Scientist: The target is the flagellar protein FliJ from Phycisphaerae, possibly just one domain: MARFRFELQAVLDLRERVERDRQIVVAELEAQRVALEDVIRQCQESLVQERATLRAMLEGSDLRAARQQYAVAGRLTSRAQRAVLELAGVHKRLEAARAALLEASRQRKAVELLRERRYEEWKHAQDKAEAAALDELAVMRAGVEVGFGPAGGEAA

The starting design is a 63-residue minibinder: SKKEALKMGKKYQKKLEDALEELREAAKNSDDDDEDNKAMQLAIFLRALAYWAKIRKYVKQLL

Predicted complex (target, then binder):
């Protein structure tokens, strides 16, 4: 019994490895995007909380607390602005990484489709050969009975 | 003057409050997959940060 062997299996294996590598890069960048979105969300929540303190300061309620909060709150602005800039950079890199993954996936799929076609061609040839062998056996069985019946079988 | 700094601080505090309400409404009405809405939320947030920076500037003059 013959087994199917795909001549370009090493090429397919390479294409699958490249595709996996691109998937890893995309996943790493997606994790960075989520982390930066979380930082921005934290900054938004902090800004909401800080507005009540600023309102109180502007209404003259507590200037000493306002001085202390002013010093601490400076980091919020810098952190938020940096996170927004970094997020824009991650979006750009993610676009490129997804395009690279799409191309790697197409290249792997093209070889996979070729293997599928080669397998169907091989399978069809195997089915045809098996059918021919079964027909030959049926002819031999019919020939033995025919030869046995009219001439060969009665003489044998 | 401190009087003018207080007036300007209050002006930008109102603008900040309005921007934060815009941000809340935009976030409430959006799906995670709506990239245009996410971009709008970011733009509103950046504007709110600019108002915040102005308020901090005027508060410093009061201190």
């Amino acid at each position: 019994m013959a087994r199917f062997r795909f001549e370009l299996q090493a090429v397919l294996d390479l294409r699958e490895r490249v595709e996996r590598d691109r998937q890893i890069v995309v996943a790493e960048l997606e994790a960075q995007r989520v982390a930066l979105e979380d930082v921005i969300r934290q900054c938004q929540e902090s800004l909401v909380q800080e507005r009540a303190t600023l309102r109180a300061m502007l209404e003259g309620s507590d200037l000493r607390a306002a001085r202390q909060q002013y010093a601490v709150a400076g980091r919020l602005t810098s952190r938020a602005q940096r996170a927004v800039l970094e997020l824009a950079g991650v979006h750009k890199r993610l676009e490129a990484a997804r395009a690279a993954l799409l191309e790697a996936s197409r290249q792997r799929k093209a070889v996979e489709l070729l293997r599928e076609r080669r397998y169907e061609e091989w399978k069809h040839a195997q089915d045809k050969a098996e059918a021919a062998a079964l027909d030959e056996l049926a002819v031999m069985r019919a020939g033995v009975e025919v030869g046995f019946g009219p001439a060969g079988g009665e003489a044998a | 003057s401190k009087k003018e700094a207080l007036k300007m601080g209050k002006k930008y505090q109102k603008k900040l409050e309005d921007a934060l309400e815009e941000l809340r409404e935009a976030a409430k009405n959006s799906d995670d997959d709506d990239e245009d809405n996410k971009a709008m939320q970011l733009a509103i947030f950046l504007r709110a940060l600019a108002y915040w920076a102005k308020i901090r500037k005027y508060v410093k003059q009061l201190l």

Where do they meet?

Colleague: The binder's two helices lie against a helical stretch of FliJ, where nonpolar Ile40, Leu47, Leu54, Leu58 and Val84 sit alongside Arg51, Arg55 and Tyr70. All structures and outcomes here are computed, with nothing tested at the bench.

Scientist: Take F45Y/K60G in the binder. Phe45 lies against target Ile40, Cys43, Gln44 and Ala80, and Lys60 against target Tyr70. What happens?

Colleague: The variant ranks far lower than the start, with no reliable placement. A hydroxyl may suit that largely nonpolar patch poorly, and glycine can loosen a helix, but the effects are entangled.

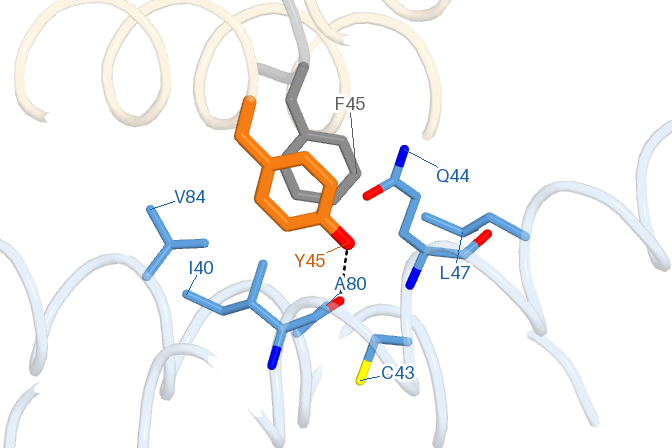
F45Y near target Ile40, Cys43 and Ala80, with the old side chain gray, the new one orange and target residues blue. Here and below, any dashes link polar atoms that lie close in one sampled model; only those that persist from model to model count as bonds in the text.

Scientist: And L20F/V59Y? Leu20 touches target Leu47 and Val48, while Val59 meets target Met57 and Leu58.

Colleague: Far lower than the start, and the binding mode is uncertain. Either ring could crowd a space that fits a smaller side chain.

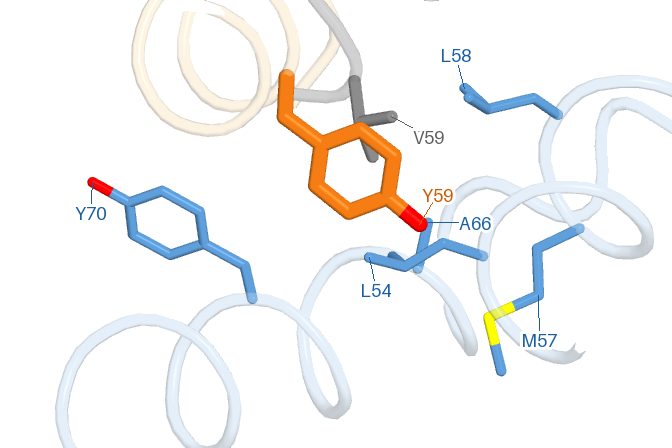
V59Y beside target Leu54, Met57 and Leu58.

Scientist: What about V59Y/L63E? Besides Val59, that replaces the binder's terminal Leu63, which touches the target's own Leu63, Ala66, Arg67 and Tyr70.

Colleague: It also falls far below the start, without a dependable pose. The recurring V59Y is suspect, though trading a nonpolar contact for charge could hurt too.

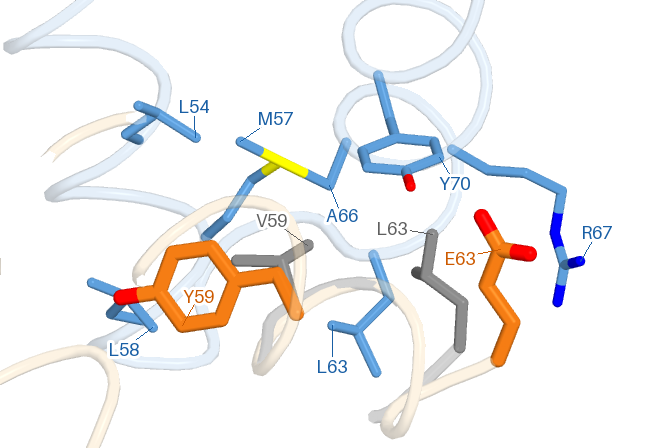
L63E/V59Y, laid onto the earlier design's pose, near target Met57, Arg67 and Tyr70.

Scientist: In Q13I, the outgoing glutamine hydrogen-bonds to the backbone of target Arg51 and touches Leu58. How does that fare?

Colleague: It ranks higher and becomes the current lead. Ile13 nestles against target Leu54, Arg55 and Leu58. Covering those leucines and the arginine's hydrocarbon stem probably outweighs the lost hydrogen bond.

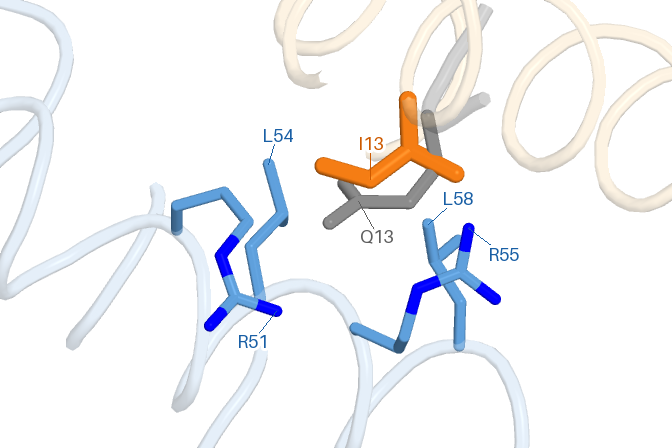
Q13I among target Arg51, Leu54, Arg55 and Leu58.

Scientist: Then I13L, exchanging the isoleucine on those three residues for its isomer?

Colleague: The ranking is essentially unchanged, so Ile13 stays. Leucine keeps target Arg55 and Leu58 but misses Leu54. Nonpolar character seems to matter more than branching here.

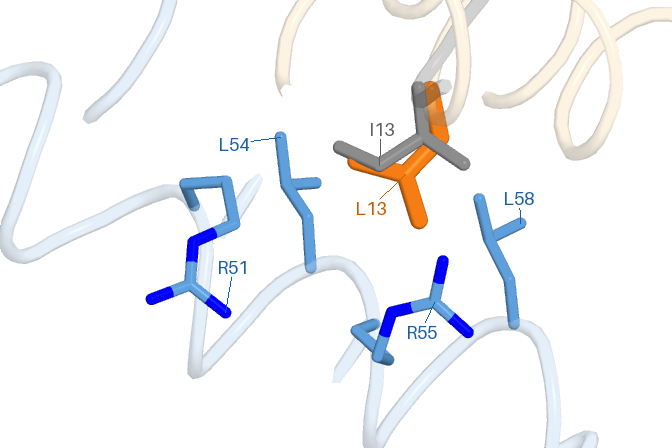
I13L near target Leu54, Arg55 and Leu58.

Scientist: How about E17D/K38E? Glu17 forms salt bridges with target Arg51 and Arg55, and Lys38 sits near the similarly charged target Arg33.

Colleague: This variant ranks lower than the current lead. Asp17 retains both bridges, but Glu38 approaches target Glu37, apparently exchanging one repulsion for another. Binder contacts with target Leu47 and Leu54 also thin out.

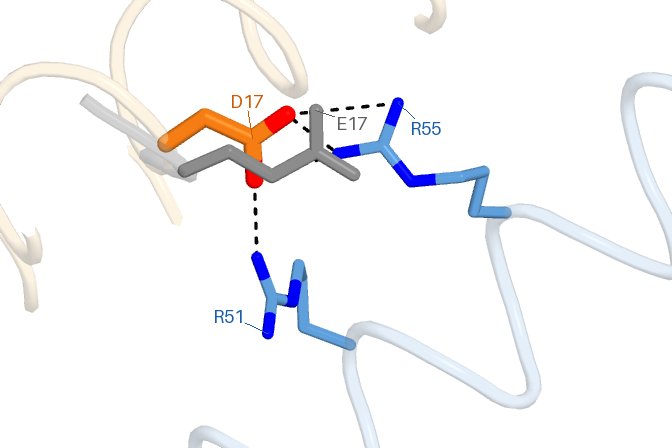
E17D facing target Arg51 and Arg55.

Scientist: Consider K14E/L20Y. Lys14 only grazes target Arg55, and Leu20 now touches target Leu47, Val48 and Arg51.

Colleague: The pair ranks lower. Glu14 finds no lasting partner, Tyr20 loses Arg51, and binder Trp52 loses its hydrogen bond to target Thr77. The larger ring may shift the helices, though neither substitution is isolated.

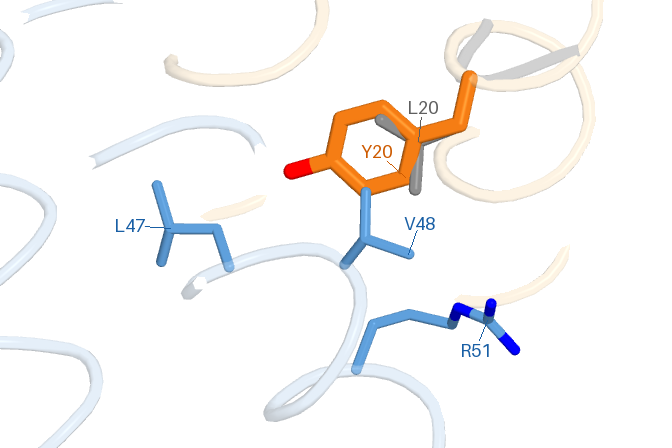
L20Y beside target Leu47, Val48 and Arg51.

Scientist: What comes of R56S/L62R? Arg56 rests on target Tyr70 and Gly74, while Leu62 brushes target Leu58 and Leu63.

Colleague: A lower ranking. Ser56 retains only Tyr70, Arg62 makes no stable contact, and binder Leu63 leaves Tyr70. The binder's tail may be less well seated, through either substitution.

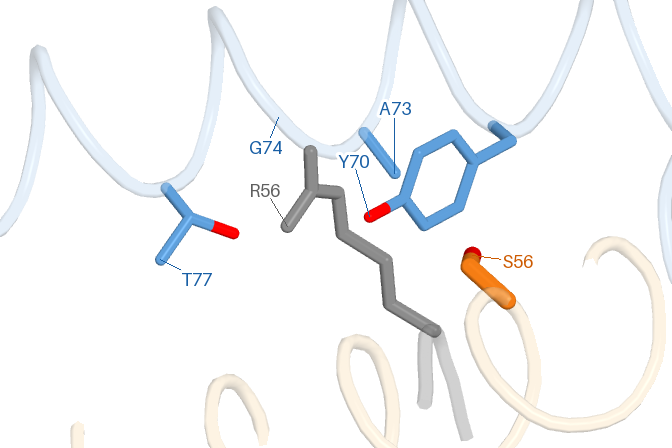
R56S near target Tyr70 and Gly74.

Scientist: And E17A, replacing the glutamate paired with target Arg51 and Arg55?

Colleague: It ranks below the current lead. Alanine still touches Arg51, but both salt bridges disappear, along with some binder contacts to target Leu54 and Leu58. The negative charge probably helps anchor the first helix.

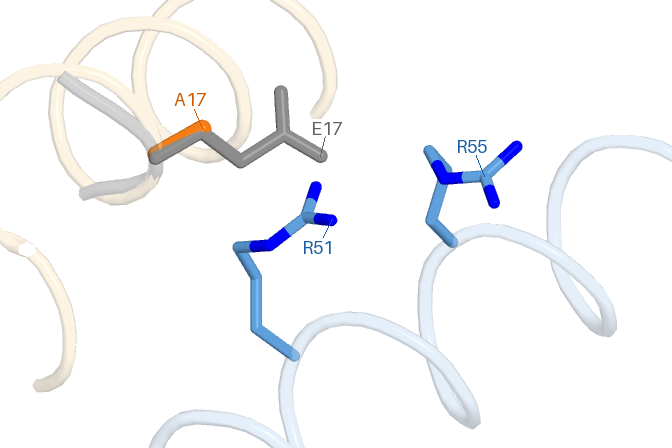
E17A opposite target Arg51 and Arg55.

Scientist: What does F45Y do alone? In the current lead, Phe45 touches target Ile40, Cys43, Gln44, Ala80 and Val84.

Colleague: It ranks far lower, and no trustworthy pose emerges. One added hydroxyl is enough, presumably because the patch lacks room or a suitable hydrogen-bond partner for it.

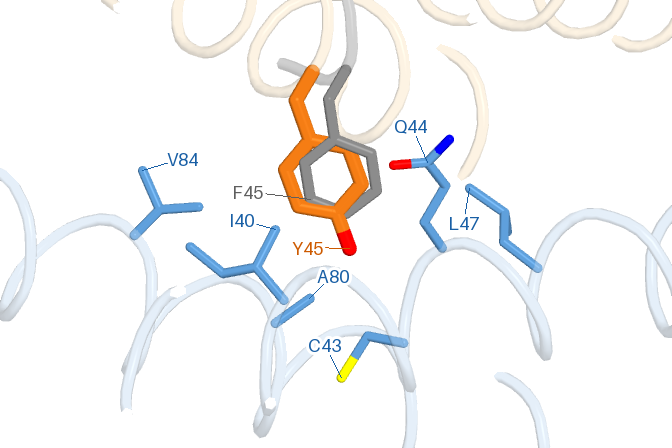
F45Y amid target Ile40, Cys43, Gln44, Ala80 and Val84.

Scientist: L16F changes a leucine lying against target Leu47 and Arg51. Where does it land?

Colleague: Far lower. Phe16 keeps both partners, but binder Ile13 and Ile55 lose target Leu54, and binder Leu20 loses target Leu47. The ring may displace its neighbours, although the contacts don't fully explain so large a drop.

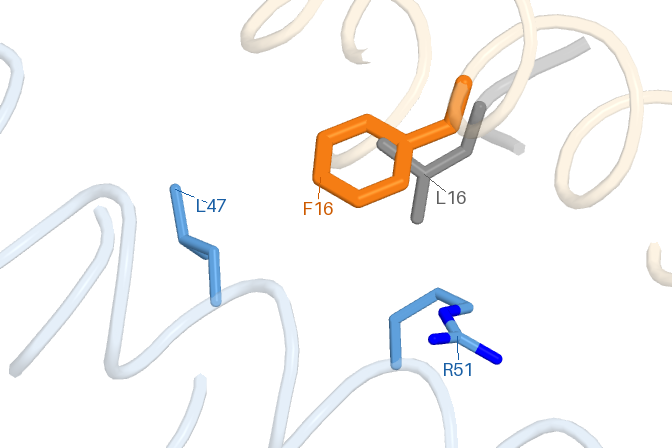
L16F against target Leu47 and Arg51.

Scientist: And E17D by itself, shortening the acid that bridges target Arg51 and Arg55?

Colleague: It ranks about level, and Glu17 stays. Aspartate preserves both bridges, so charge seems more important than length. That points to K38E, alone or in combination, as the cause of the earlier pair's decline.

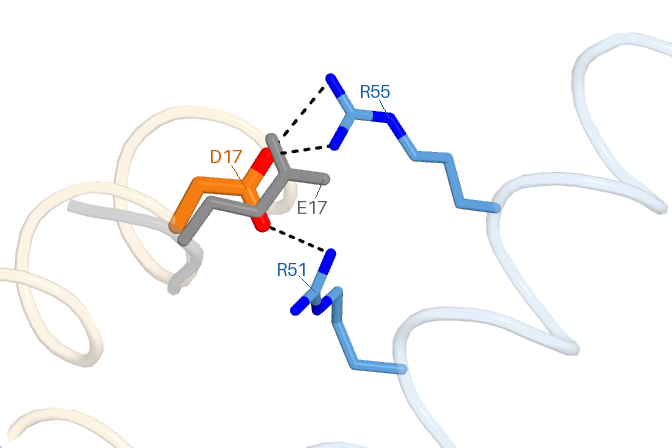
E17D with target Arg51 and Arg55.

Scientist: Take I13D/F45Y. Ile13 covers target Leu54, Arg55 and Leu58, and Phe45 occupies the patch around target Ile40 and Ala80.

Colleague: That ranks far lower. Asp13 forms salt bridges with target Arg51 and Arg55 but abandons the leucines, while Tyr45 loses Cys43 and Ala80. F45Y alone already causes a large drop, so aspartate's own effect is unclear.

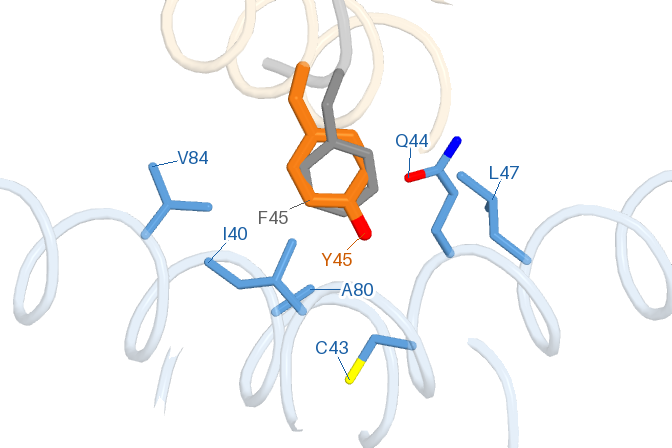
F45Y near target Ile40, Gln44 and Val84.

Scientist: What of L20I/W52Y? Leu20 meets target Leu47, Val48 and Arg51. Trp52 touches target Leu47, Glu50, Leu54, Ala73 and Leu76, and hydrogen-bonds to Thr77.

Colleague: This variant ranks higher and takes over as the current lead. Ile20 keeps Val48 and Arg51, and binder Phe45 picks up Leu47. Tyr52 retains most of tryptophan's partners, with its hydrogen bond going to Ala73's backbone instead. The smaller ring may fit more comfortably, but the credit belongs to the pair.

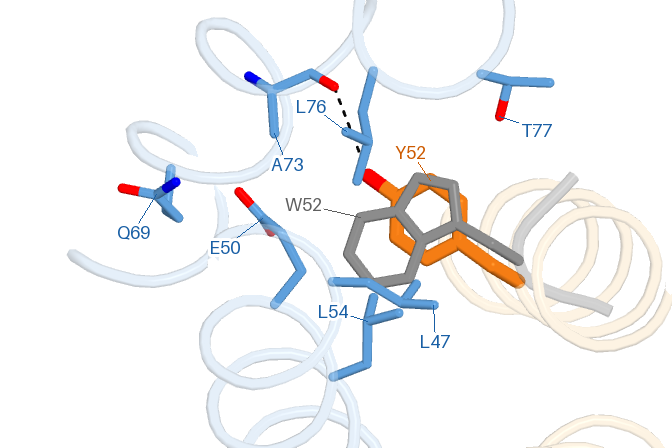
W52Y among target Leu47, Leu54, Ala73 and Thr77.

Scientist: From there, I13L/I55A? Ile13 now touches target Arg55 and Leu58, and Ile55 touches target Leu54.

Colleague: The ranking hardly moves, so neither is kept. Ala55 only skims Leu54, while Leu13 reaches Arg51, Leu54, Arg55 and Leu58, perhaps compensating.

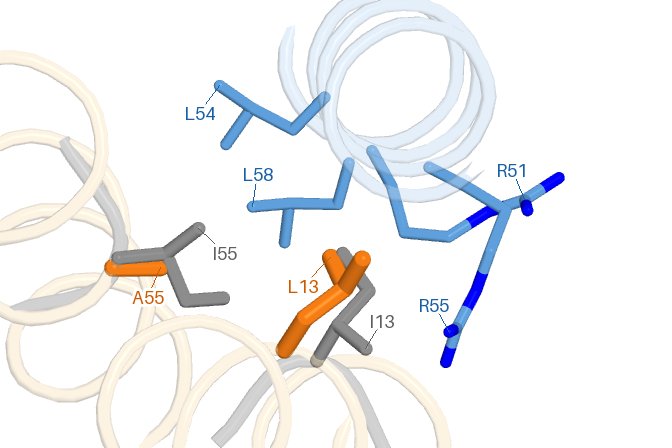
I13L/I55A around target Arg51, Leu54, Arg55 and Leu58.

Scientist: And R56A? Arg56 now contacts target Leu54 and Tyr70, hydrogen-bonding with the latter.

Colleague: It ties, roughly, and the current lead stands. Ala56 still touches Tyr70 without the hydrogen bonds, and binder Val59 gains target Ala66. Arginine looks dispensable, so the R56S/L62R decline may reflect L62R or serine's weaker helix preference.

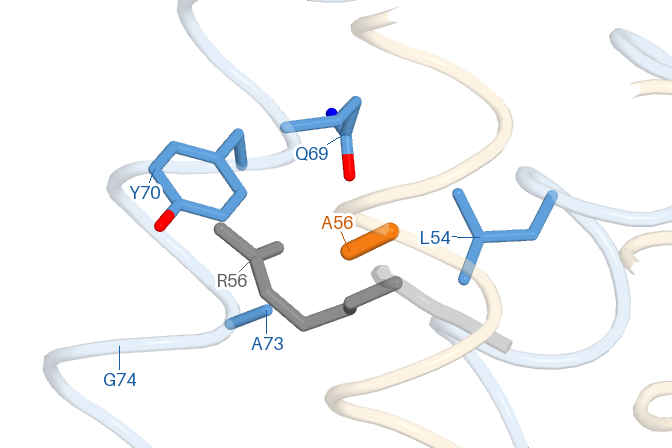
R56A near target Leu54 and Tyr70.

Scientist: How does F45V/L63A fare? Phe45 spans target Ile40, Cys43, Gln44, Leu47 and Ala80. Binder Leu63 touches target Met57, Tyr70 and Arg67, with a backbone hydrogen bond to that arginine.

Colleague: It ranks far lower and cannot be placed reliably. Both substitutions remove nonpolar bulk, plausibly leaving gaps at two separate anchor points.

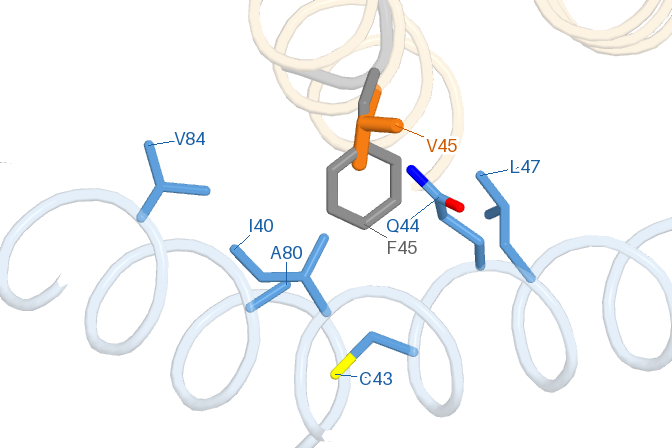
F45V, laid onto the earlier design's pose, near target Ile40, Cys43, Leu47 and Ala80.

Scientist: And L16R/L49V? Leu16 rests against target Leu47 and Arg51, and Leu49 against target Ala80.

Colleague: Far lower, with the pose left uncertain. Arg16 would bring positive charge beside Arg51, while valine has less reach and suits helices less well. Either could be responsible.

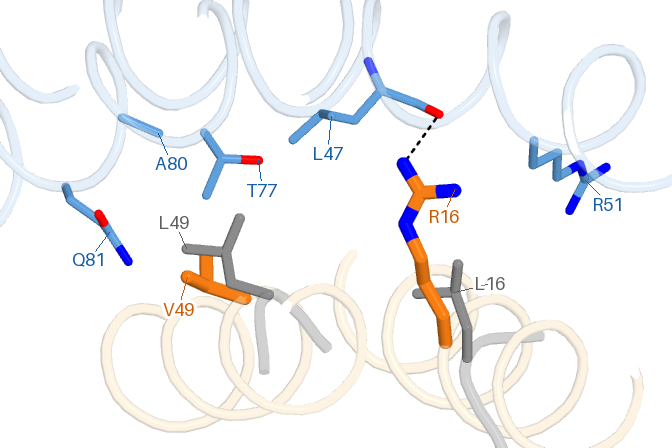
L16R/L49V near target Leu47, Arg51 and Ala80.

Scientist: Which design is best overall?

Colleague: The one carrying Q13I/L20I/W52Y, which ranks far higher than the start and has a confidently predicted interface: SKKEALKMGKKYIKKLEDAIEELREAAKNSDDDDEDNKAMQLAIFLRALAYYAKIRKYVKQLL

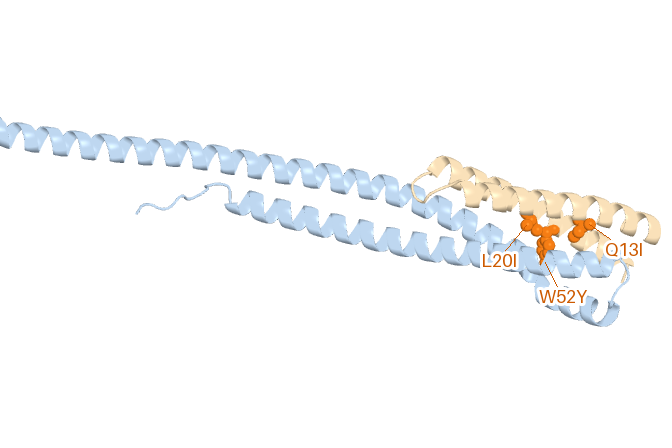
The final complex, with the target pale blue, the binder pale orange and side chains differing from the start as orange spheres.

Scientist: So what does this target want from a binder?

Colleague: The predictions favor a closely fitted nonpolar face with a well-placed acid. On the binder's first helix, that means isoleucine or leucine at 13 over target Leu58, leucine at 16 against target Leu47, and glutamate or aspartate at 17 for target Arg51 and Arg55. On the second, Phe45 fills the patch around target Ile40 and Ala80. Tyr52, hydrogen-bonded to target Ala73's backbone, is favored together with Ile20. Binder Val59 and Leu63 cover target Met57 and Tyr70, though neither is changed alone. Position 56 tolerates alanine, as does 55 alongside Leu13.

The predictions argue most clearly against tyrosine at 45, phenylalanine at 16 and removing the charge at 17. Aromatic rings at 20 or 59, glutamate at 38 and arginine at 16 also look unfavorable, but that evidence comes only from paired substitutions.